The target is Type 1 fimbrial protein: MAKLSIIALATLGLMMANSKIVAADTVNLNITGNVVSAPCIVNGGSGNINVNLGDIQASTLAEAYSASTVVPFDIRLSNCPNGISRVEATFTGTSDPVAGTSFYKSTGTASNVAVALLTASTGTLKGNGTTSIMHVQTDRTASLPMHAKAYSRMGGASAGTIRSVVTLGFTYQ

The starting nanobody, numbered sequentially along its chain, is: QLQLVESGGGLVQAGGSMRLSCAASRNFIFIFMGWHRQAPGKQRELVAKIDDGGISYADSVKGRFTISRDNTKNTVYLQMNSLKVEDTAVYYCAALVTGLLELYWGQGTQVTVSS

The predicted pose of the binder on its target:
């Protein structure tokens, strides 16, 4: 209720309604005179998008503020129903307290390393709570090319694994 | 592509002062800008920085060194006062750019403090 409720404003609280951006295999239905269509298929329907940062030499992450080379990946939507033209992807994950809110915490065994997700087109960091708009094309697909990197705010990253889980929530319109 | 050019180094007597400059070739938004130094036989160390948490210094230079930035000239400075012989090193400027998330380094400038 949008934009019009500017009036009363802040007093109403946020429709705390949600806070809810959900797991990849679910869709929130928003009812305000709207019809929520069945979701598009995401990356072929596997339910997960796997991005492997590969082996990163410790020397690459030795200095403070260093980062690994780019690993590209795509968020792809297909078979979007007629009537859906715009999809909002919401990124949700655990922020890294050392690197900051634009970076995701790694739960792997390597220390002093966080994960960065960036849009490929503008290099915009997609930390927890950020969104991107995807436009559905006439062939009923949409694509958001992305870059993934490891990042070491403190430097001196230790040997070990890097693991981060980022949940993509999709809102269809 | 970003280039960082240091200047201002040279020879100075102990107790003296010197100001280093680092000019960025383009006006990027920086997550981090800072100065490192590497003395002969030592590991490179971060000396002073400006990032989203503000300004900070290595303990060895607190109170003597001051980092500042002139956004109109895309330049960061390191004012070094009360210089000591152990401050002798090659000083490097470094910067991290938001859109690339890549750490860039200058070529370095020699600072020599004689007793």
């Amino acid at each position: 209720m949008a934009k019009l409720s500017i009036i009363a404003l802040a007093t109403l609280g946020l429709m705390m309604a949600n806070s809810k951006i959900v797991a990849a295999d679910t869709v929130n239905l928003n009812i305000t005179g709207n019809v929520v269509s069945a979701p598009c298929i995401v990356n072929g329907g596997s339910g997960n998008i796997n991005v492997n940062l590969g082996d990163i030499q410790a020397s690459t992450l030795a200095e403070a503020y260093s980062a690994s080379t780019v690993v590209p990946f795509d968020i792809r939507l297909s078979n979007c129903p007629n009537g859906i033209s715009r999809v909002e992807a919401t990124f949700t994950g655990t922020s890294d307290p050392v690197a900051g809110t634009s970076f995701y915490k790694s739960t792997g065994t390597a220390s002093n390393v966080a994960v960065a997700l960036l849009t490929a087109s503008t290099g915009t960091l997609k930390g927890n709570g950020t969104t991107s708009i995807m436009h559905v094309q006439t062939d009923r697909t949409a694509s958001l090319p992305m870059h993934a990197k490891a990042y070491s705010r403190m430097g001196g990253a230790s040997a070990g694994t890097i693991r981060s889980v980022v949940t993509l929530g999709f809102t269809y319109q | 592509q970003l280039q960082l050019v240091e200047s201002g180094g040279g020879l100075v007597q102990a107790g003296g002062s010197m100001r280093l400059s680092c000019a960025a070739s383009r006006n990027f938004i920086f997550i981090f800008m800072g100065w490192h130094r590497q003395a002969p036989g030592k590991q490179r160390e971060l000396v002073a920085k400006i990032d989203d948490g503000g300004i900070s210094y290595a303990d060895s230079v607190k109170g003597r060194f001051t980092i500042s930035r002139d956004n109109t000239k895309n330049t960061v400075y390191l004012q070094m006062n009360s210089l000591k012989v152990e401050d002798t090193a090659v000083y490097y400027c470094a910067a991290l750019v938001t859109g690339l998330l890549e750490l860039y380094w200058g070529q370095g400038t020699q600072v020599t403090v004689s007793s």

Every structure and binding outcome described here comes from computation, not from experiment.

The first step is L100H, in the binder's CDR3 loop, and predicted affinity decreases. The original leucine makes a backbone hydrogen bond to target K149. With histidine in its place, the nanobody cannot be placed reliably on the target, so there are no new contacts to explain the loss. The starting design remains the current lead.

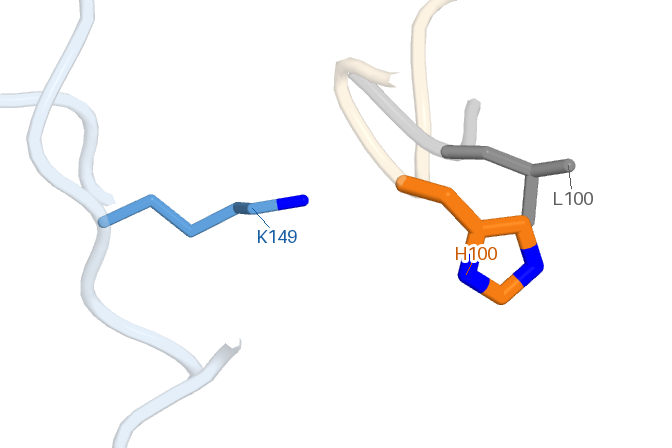
L100H beside target K149, with the old side chain in gray, the new one in orange and the target in blue. The close-ups each come from a single predicted structure, whose polar contacts are dashed; the description keeps to bonds found in a majority of the models.

Next comes G99S/L100H, which is predicted to be beneficial and becomes the current lead. Binder G99 only grazed the target, whereas S99 hydrogen-bonds to the backbone of target T122. H100 keeps the backbone bond to target K149, rests against T122 and G123, and hydrogen-bonds to the backbone of both. Since histidine alone was unfavorable, the serine makes the difference here, perhaps by steadying the loop so that the ring can settle.

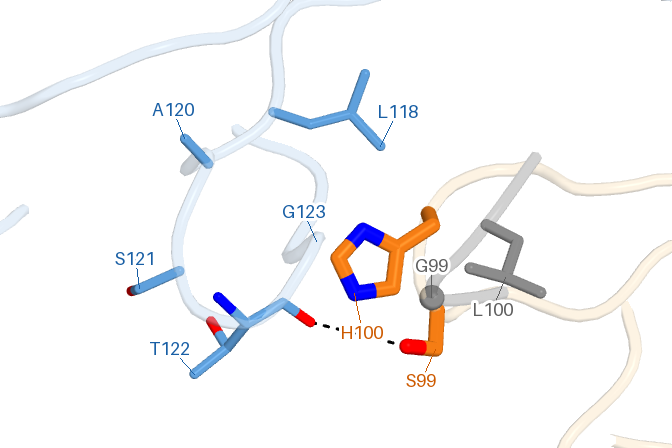
G99S/L100H with target L118, A120, S121, T122 and G123.

With S56D/S99P, computed binding goes down sharply. Binder S56, in CDR2, had no consistent contact, while S99 bonded to the backbone of target T122. Proline removes that hydroxyl and restricts the loop's shape, a plausible cause, but with two edits and no reliable model of the complex, the blame is uncertain.

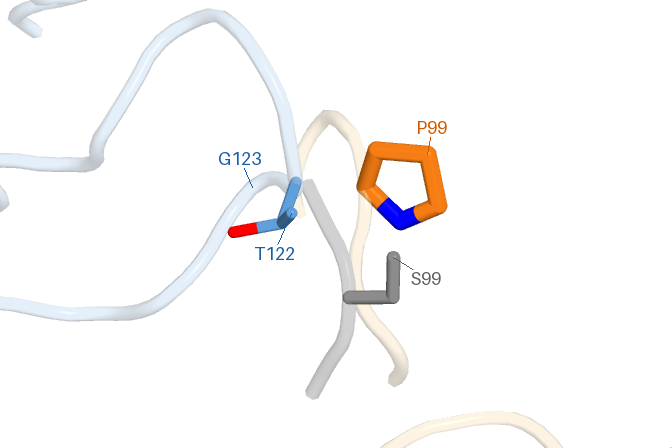
S99P with target T122 and G123.

D52E/L96I/H100G is predicted to be deleterious. The nanobody shifts to a different pose, in which E52 lacks the aspartate's salt bridge to target R153, and I96 no longer sits against target Y65 and Y151. G100 merely brushes target Y65, with none of the histidine's hydrogen bonds. Three contact points change together, so their individual costs cannot be separated.

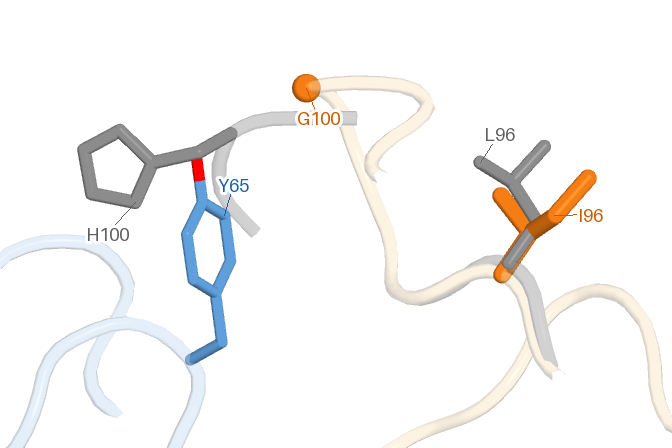
H100G and L96I near target Y65, with the old binder overlaid on the new pose.

Predicted affinity decreases with S99G/H100E. Main-chain hydrogen bonds link binder G99 to target G123 and binder E100 to target K149, but the bonds to target T122 and the histidine's packing are gone. Elsewhere, binder R44 loses a salt bridge to target E63, and binder I31 leaves target F103. New packing by binder L101, L103 and W105 apparently does not compensate, and the current lead keeps S99 and H100.

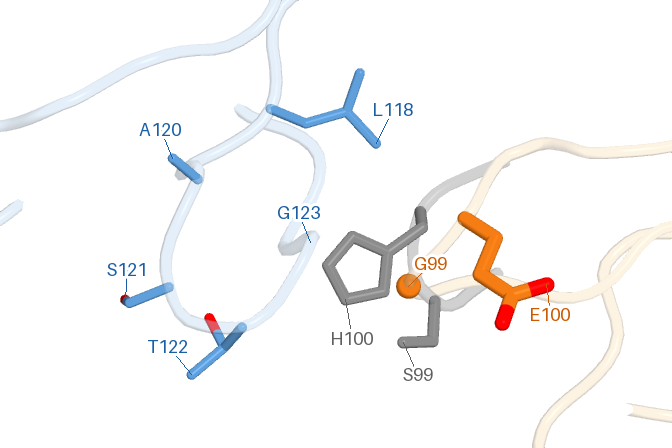
S99G/H100E alongside target L118 and A120 through G123.

The next step, F32M/L103K, sends computed binding up, and both edits join the current lead. In CDR1, M32 lies against target Y65 as the phenylalanine did. In CDR3, L103 only skimmed that tyrosine, while K103 forms a salt bridge with target E63 and a hydrogen bond to the backbone of A64. A long, positive side chain seems well suited to this acidic spot, although the lysine is not tested alone. Binder I31 and T98 also gain packing on target Y65 and L125, respectively.

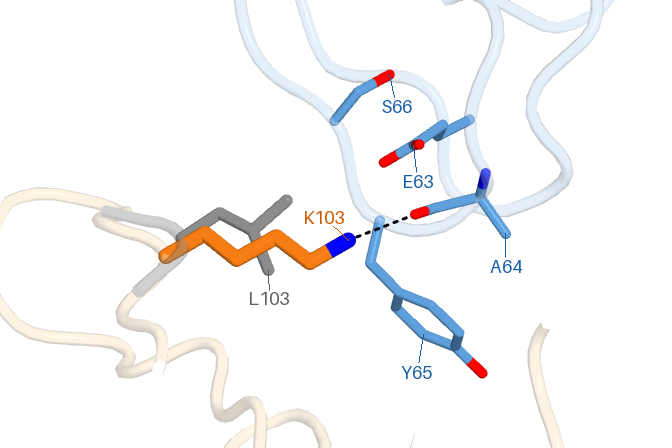
L103K with target E63, A64, Y65 and S66.

For M32F/H100G/K103R, predicted affinity decreases. Binder F32 still meets target Y65. G100 retains the backbone bonds to target G123 and K149, but has no side chain to pack with or to bond to T122. Binder R103 contacts target A64 and Y65 without the lysine's salt bridge to E63. Either loss could account for the result.

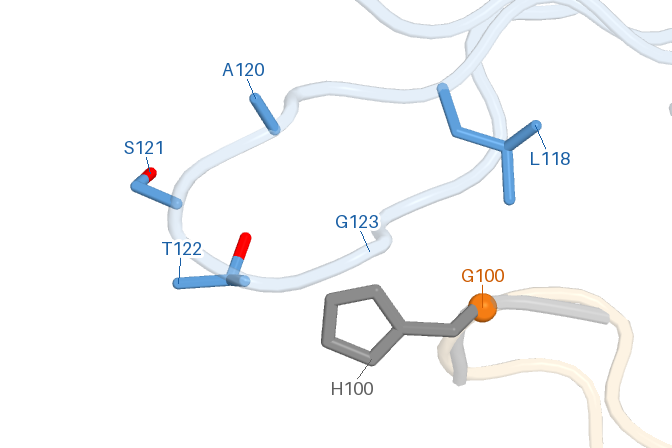
H100G facing target L118 and A120 through G123.

The single edit T98E is predicted to be beneficial and is carried into the current lead. The contacts do not explain why: the threonine packed against target L125, while the glutamate only grazes G123 and L125. A longer-range attraction to positive target residues such as K149 is conceivable, but no salt bridge appears.

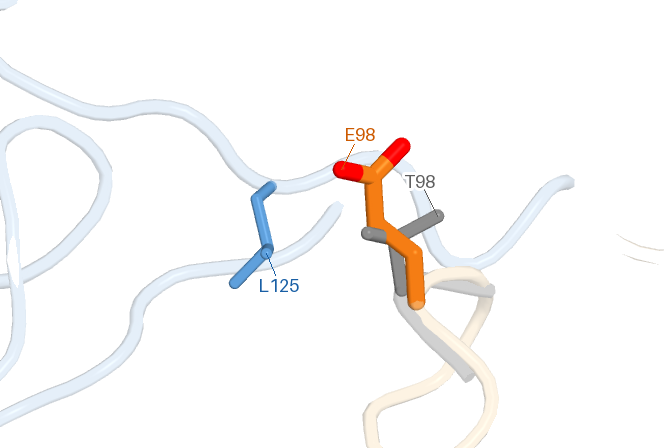
T98E next to target L125.

I31L, in CDR1, is predicted to be neutral. The isoleucine lightly touches target F103 and Y151, and the leucine lightly touches F103 alone. Exchanging similar hydrophobic side chains at such a marginal contact seems to matter little, and the current lead keeps I31.

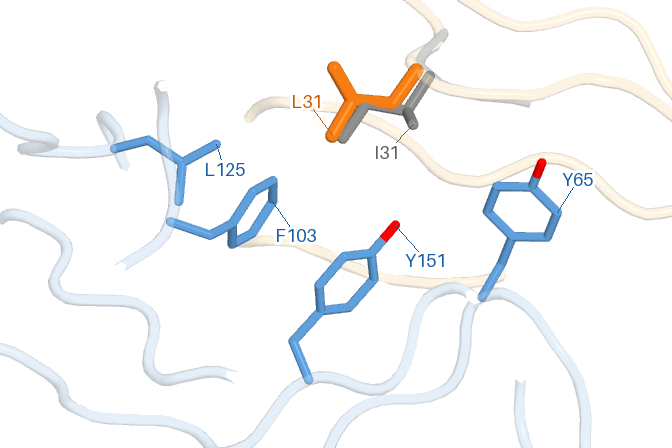
I31L with target Y65, F103, L125 and Y151.

Computed binding stays about the same with I29T/G53E. Binder position 29 has no lasting contact with either side chain. In CDR2, G53 was just within reach of target R153, and E53 now packs against it and forms a salt bridge. The charge pair may add little because binder D51 and D52 already engage that arginine, or I29T may offset a gain. Neither edit is kept at this step.

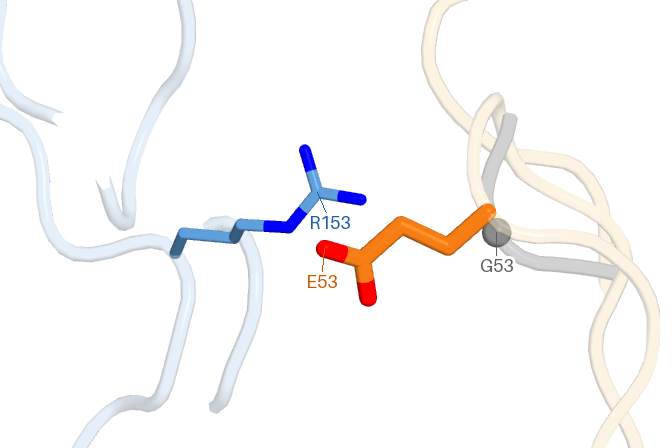
G53E beside target R153.

M32R is predicted to be deleterious. The methionine rested on target Y65, whereas the arginine finds no stable partner and the nanobody adopts another pose. Both methionine and phenylalanine can pack here, which suggests that the site prefers a nonpolar surface to a charged group that is costly to pull out of water.

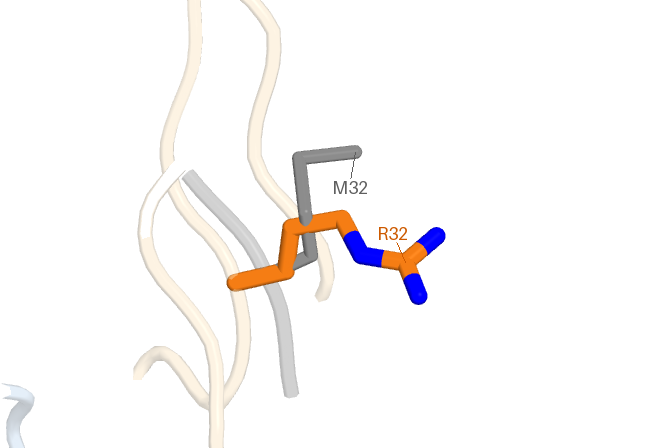
M32R with the old binder overlaid on the new pose, and no target residue near enough to draw.

After D51K, predicted affinity decreases steeply. Binder D51 packs against target Y65, hydrogen-bonds to it and forms a salt bridge with target R153. The lysine does none of this, and the pose changes. Reversing the charge probably turns attraction into repulsion, especially as binder K49 already puts a positive charge near that arginine.

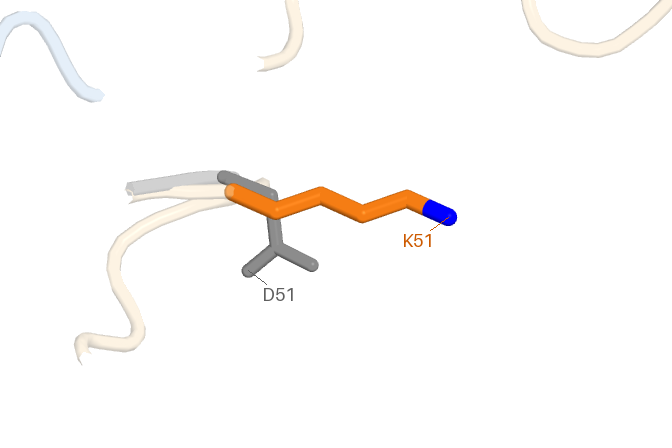
D51K with the old binder superimposed on the new pose, and no target residue within drawing range.

M32I/H100I drives computed binding far down. In the altered pose, I32 has lost the methionine's contact with target Y65. I100 lands on that tyrosine instead, abandoning the histidine's bonds to target T122, G123 and K149. Isoleucine cannot make side-chain hydrogen bonds, and its branching close to the backbone may fit poorly at either position.

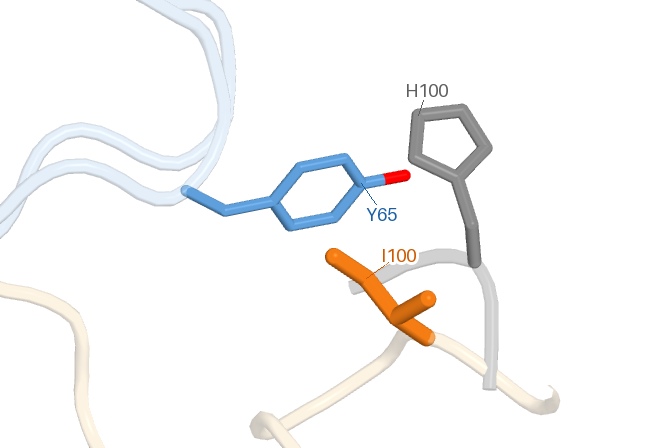
H100I and target Y65, with the old binder overlaid on the new pose.

With M32L/L101E, predicted affinity decreases. The nanobody moves, and neither new residue holds a contact. Binder L101 had nestled among target A67, F103, K149 and Y151, with a backbone bond to K149. A carboxylate is probably unwelcome in that largely nonpolar setting, though losing the methionine's packing on target Y65 may contribute too.

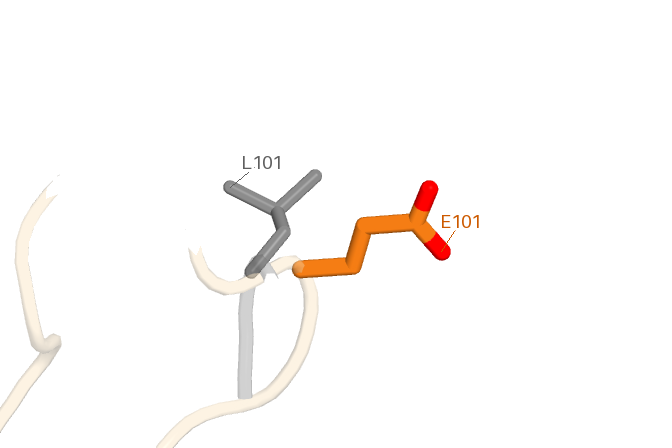
L101E with the old binder laid over the new pose, and no target residue close enough to show.

I31V/H100E/E102G is predicted to be strongly deleterious. Binder I31 and E102 made only glancing contacts, and their replacements make little or none. The larger change is at position 100: in a different pose, the glutamate hydrogen-bonds to target Y65, and the histidine's network with target T122, G123 and K149 disappears. That is the likeliest cause, although G102 could also loosen the loop.

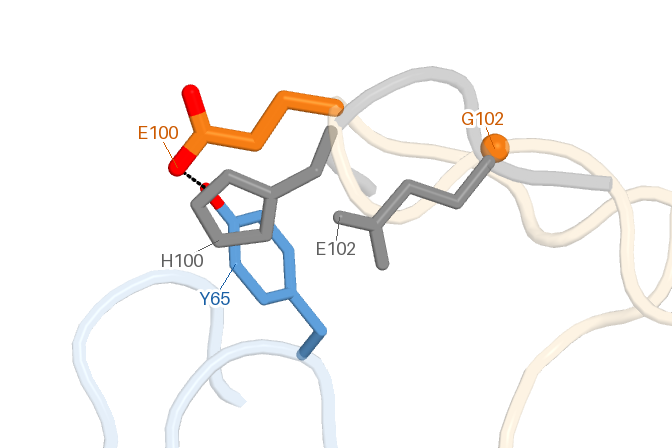
H100E and E102G near target Y65, with the old binder superimposed on the new pose.

Under E98I/H100Y/K103Y, computed binding goes down by a wide margin. Binder I98 packs on target L125, and Y100 keeps the histidine's contacts while adding a bond to the backbone of target S121. However, Y103 loses the lysine's links to target E63 and A64, binder R44 loses its salt bridge to E63, and binder L101 leaves target A67. These losses, together with the removal of the favorable E98, may outweigh the added contacts.

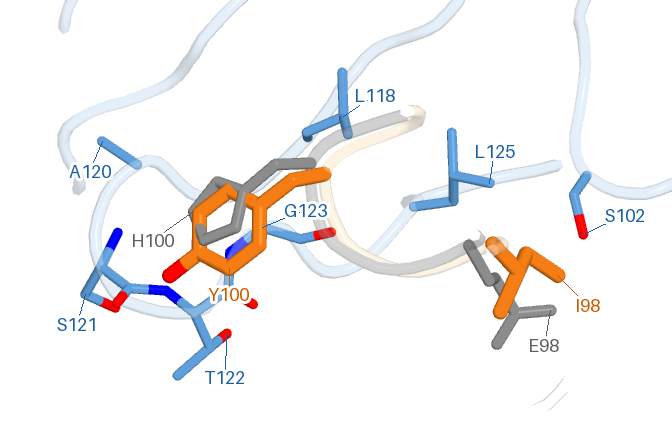
H100Y and E98I with target residues including S121, T122, G123 and L125.

M33V/G53E/S56G increases predicted affinity and becomes the current lead. Binder E53 again forms a salt bridge with target R153, which the glycine scarcely reached, and binder S99 regains its hydrogen bond to the backbone of target T122. Positions 33 and 56 have no consistent target contact before or after. Because G53E was neutral when paired with I29T, V33 or G56 may help by shaping the loops, but no single edit can take the credit.

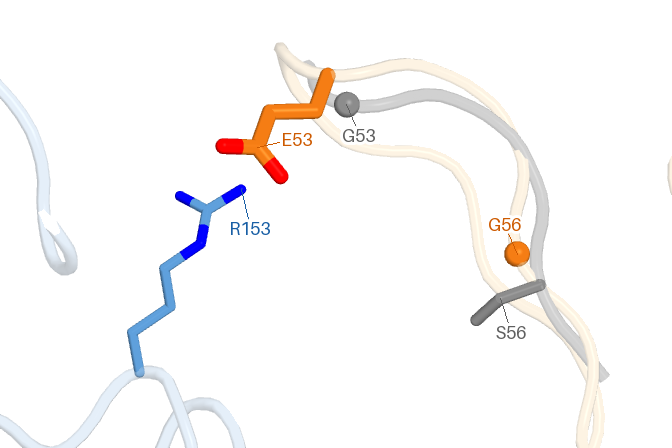
G53E and S56G with target R153.

The best design overall carries F32M/M33V/G53E/S56G/T98E/G99S/L100H/L103K. Its computed binding is far better than that of the start, and its interface is modelled with confidence. Its sequence is: QLQLVESGGGLVQAGGSMRLSCAASRNFIFIMVGWHRQAPGKQRELVAKIDDEGIGYADSVKGRFTISRDNTKNTVYLQMNSLKVEDTAVYYCAALVESHLEKYWGQGTQVTVSS

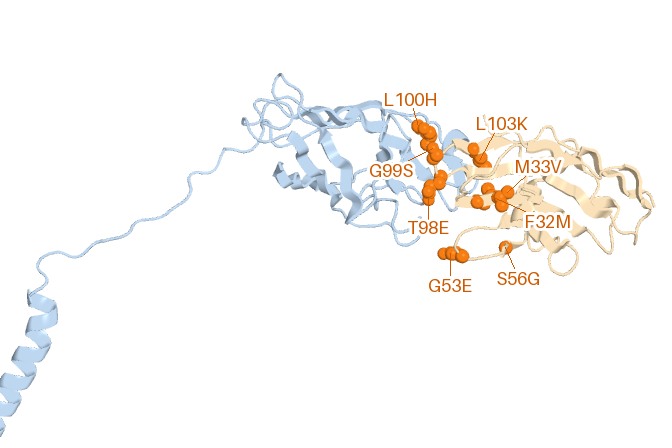
The final complex, with the target in pale blue, the binder in pale orange and the side chains that differ from the start as orange spheres.

The predictions favor a binder that surrounds target Y65 and covers the nonpolar surface beside it. Binder M32 and L96 provide hydrophobic packing on the tyrosine, K49 and D51 hydrogen-bond to it, and L101 fits against target A67, F103, K149 and Y151. Along target T122 and G123, the preference is for side chains that can hydrogen-bond to exposed backbone, with a small serine at binder position 99 accompanying histidine at 100.

Around that core, the predictions favor complementary charges. Acidic residues at binder positions 51, 52 and 53 meet target R153, while binder R44 and K103 suit the region around target E63 and A64. In the final model, R44 holds the salt bridge and K103 keeps only its bond to the A64 backbone. Glutamate is also preferred to threonine at binder position 98, for reasons the contacts leave open.

The clearest things to avoid are positive charges at binder positions 51 and 32, and H100 without its neighboring serine. Combined edits also argue, less directly, against proline at 99, an acid at 101, and replacing H100 or K103 once they are in place.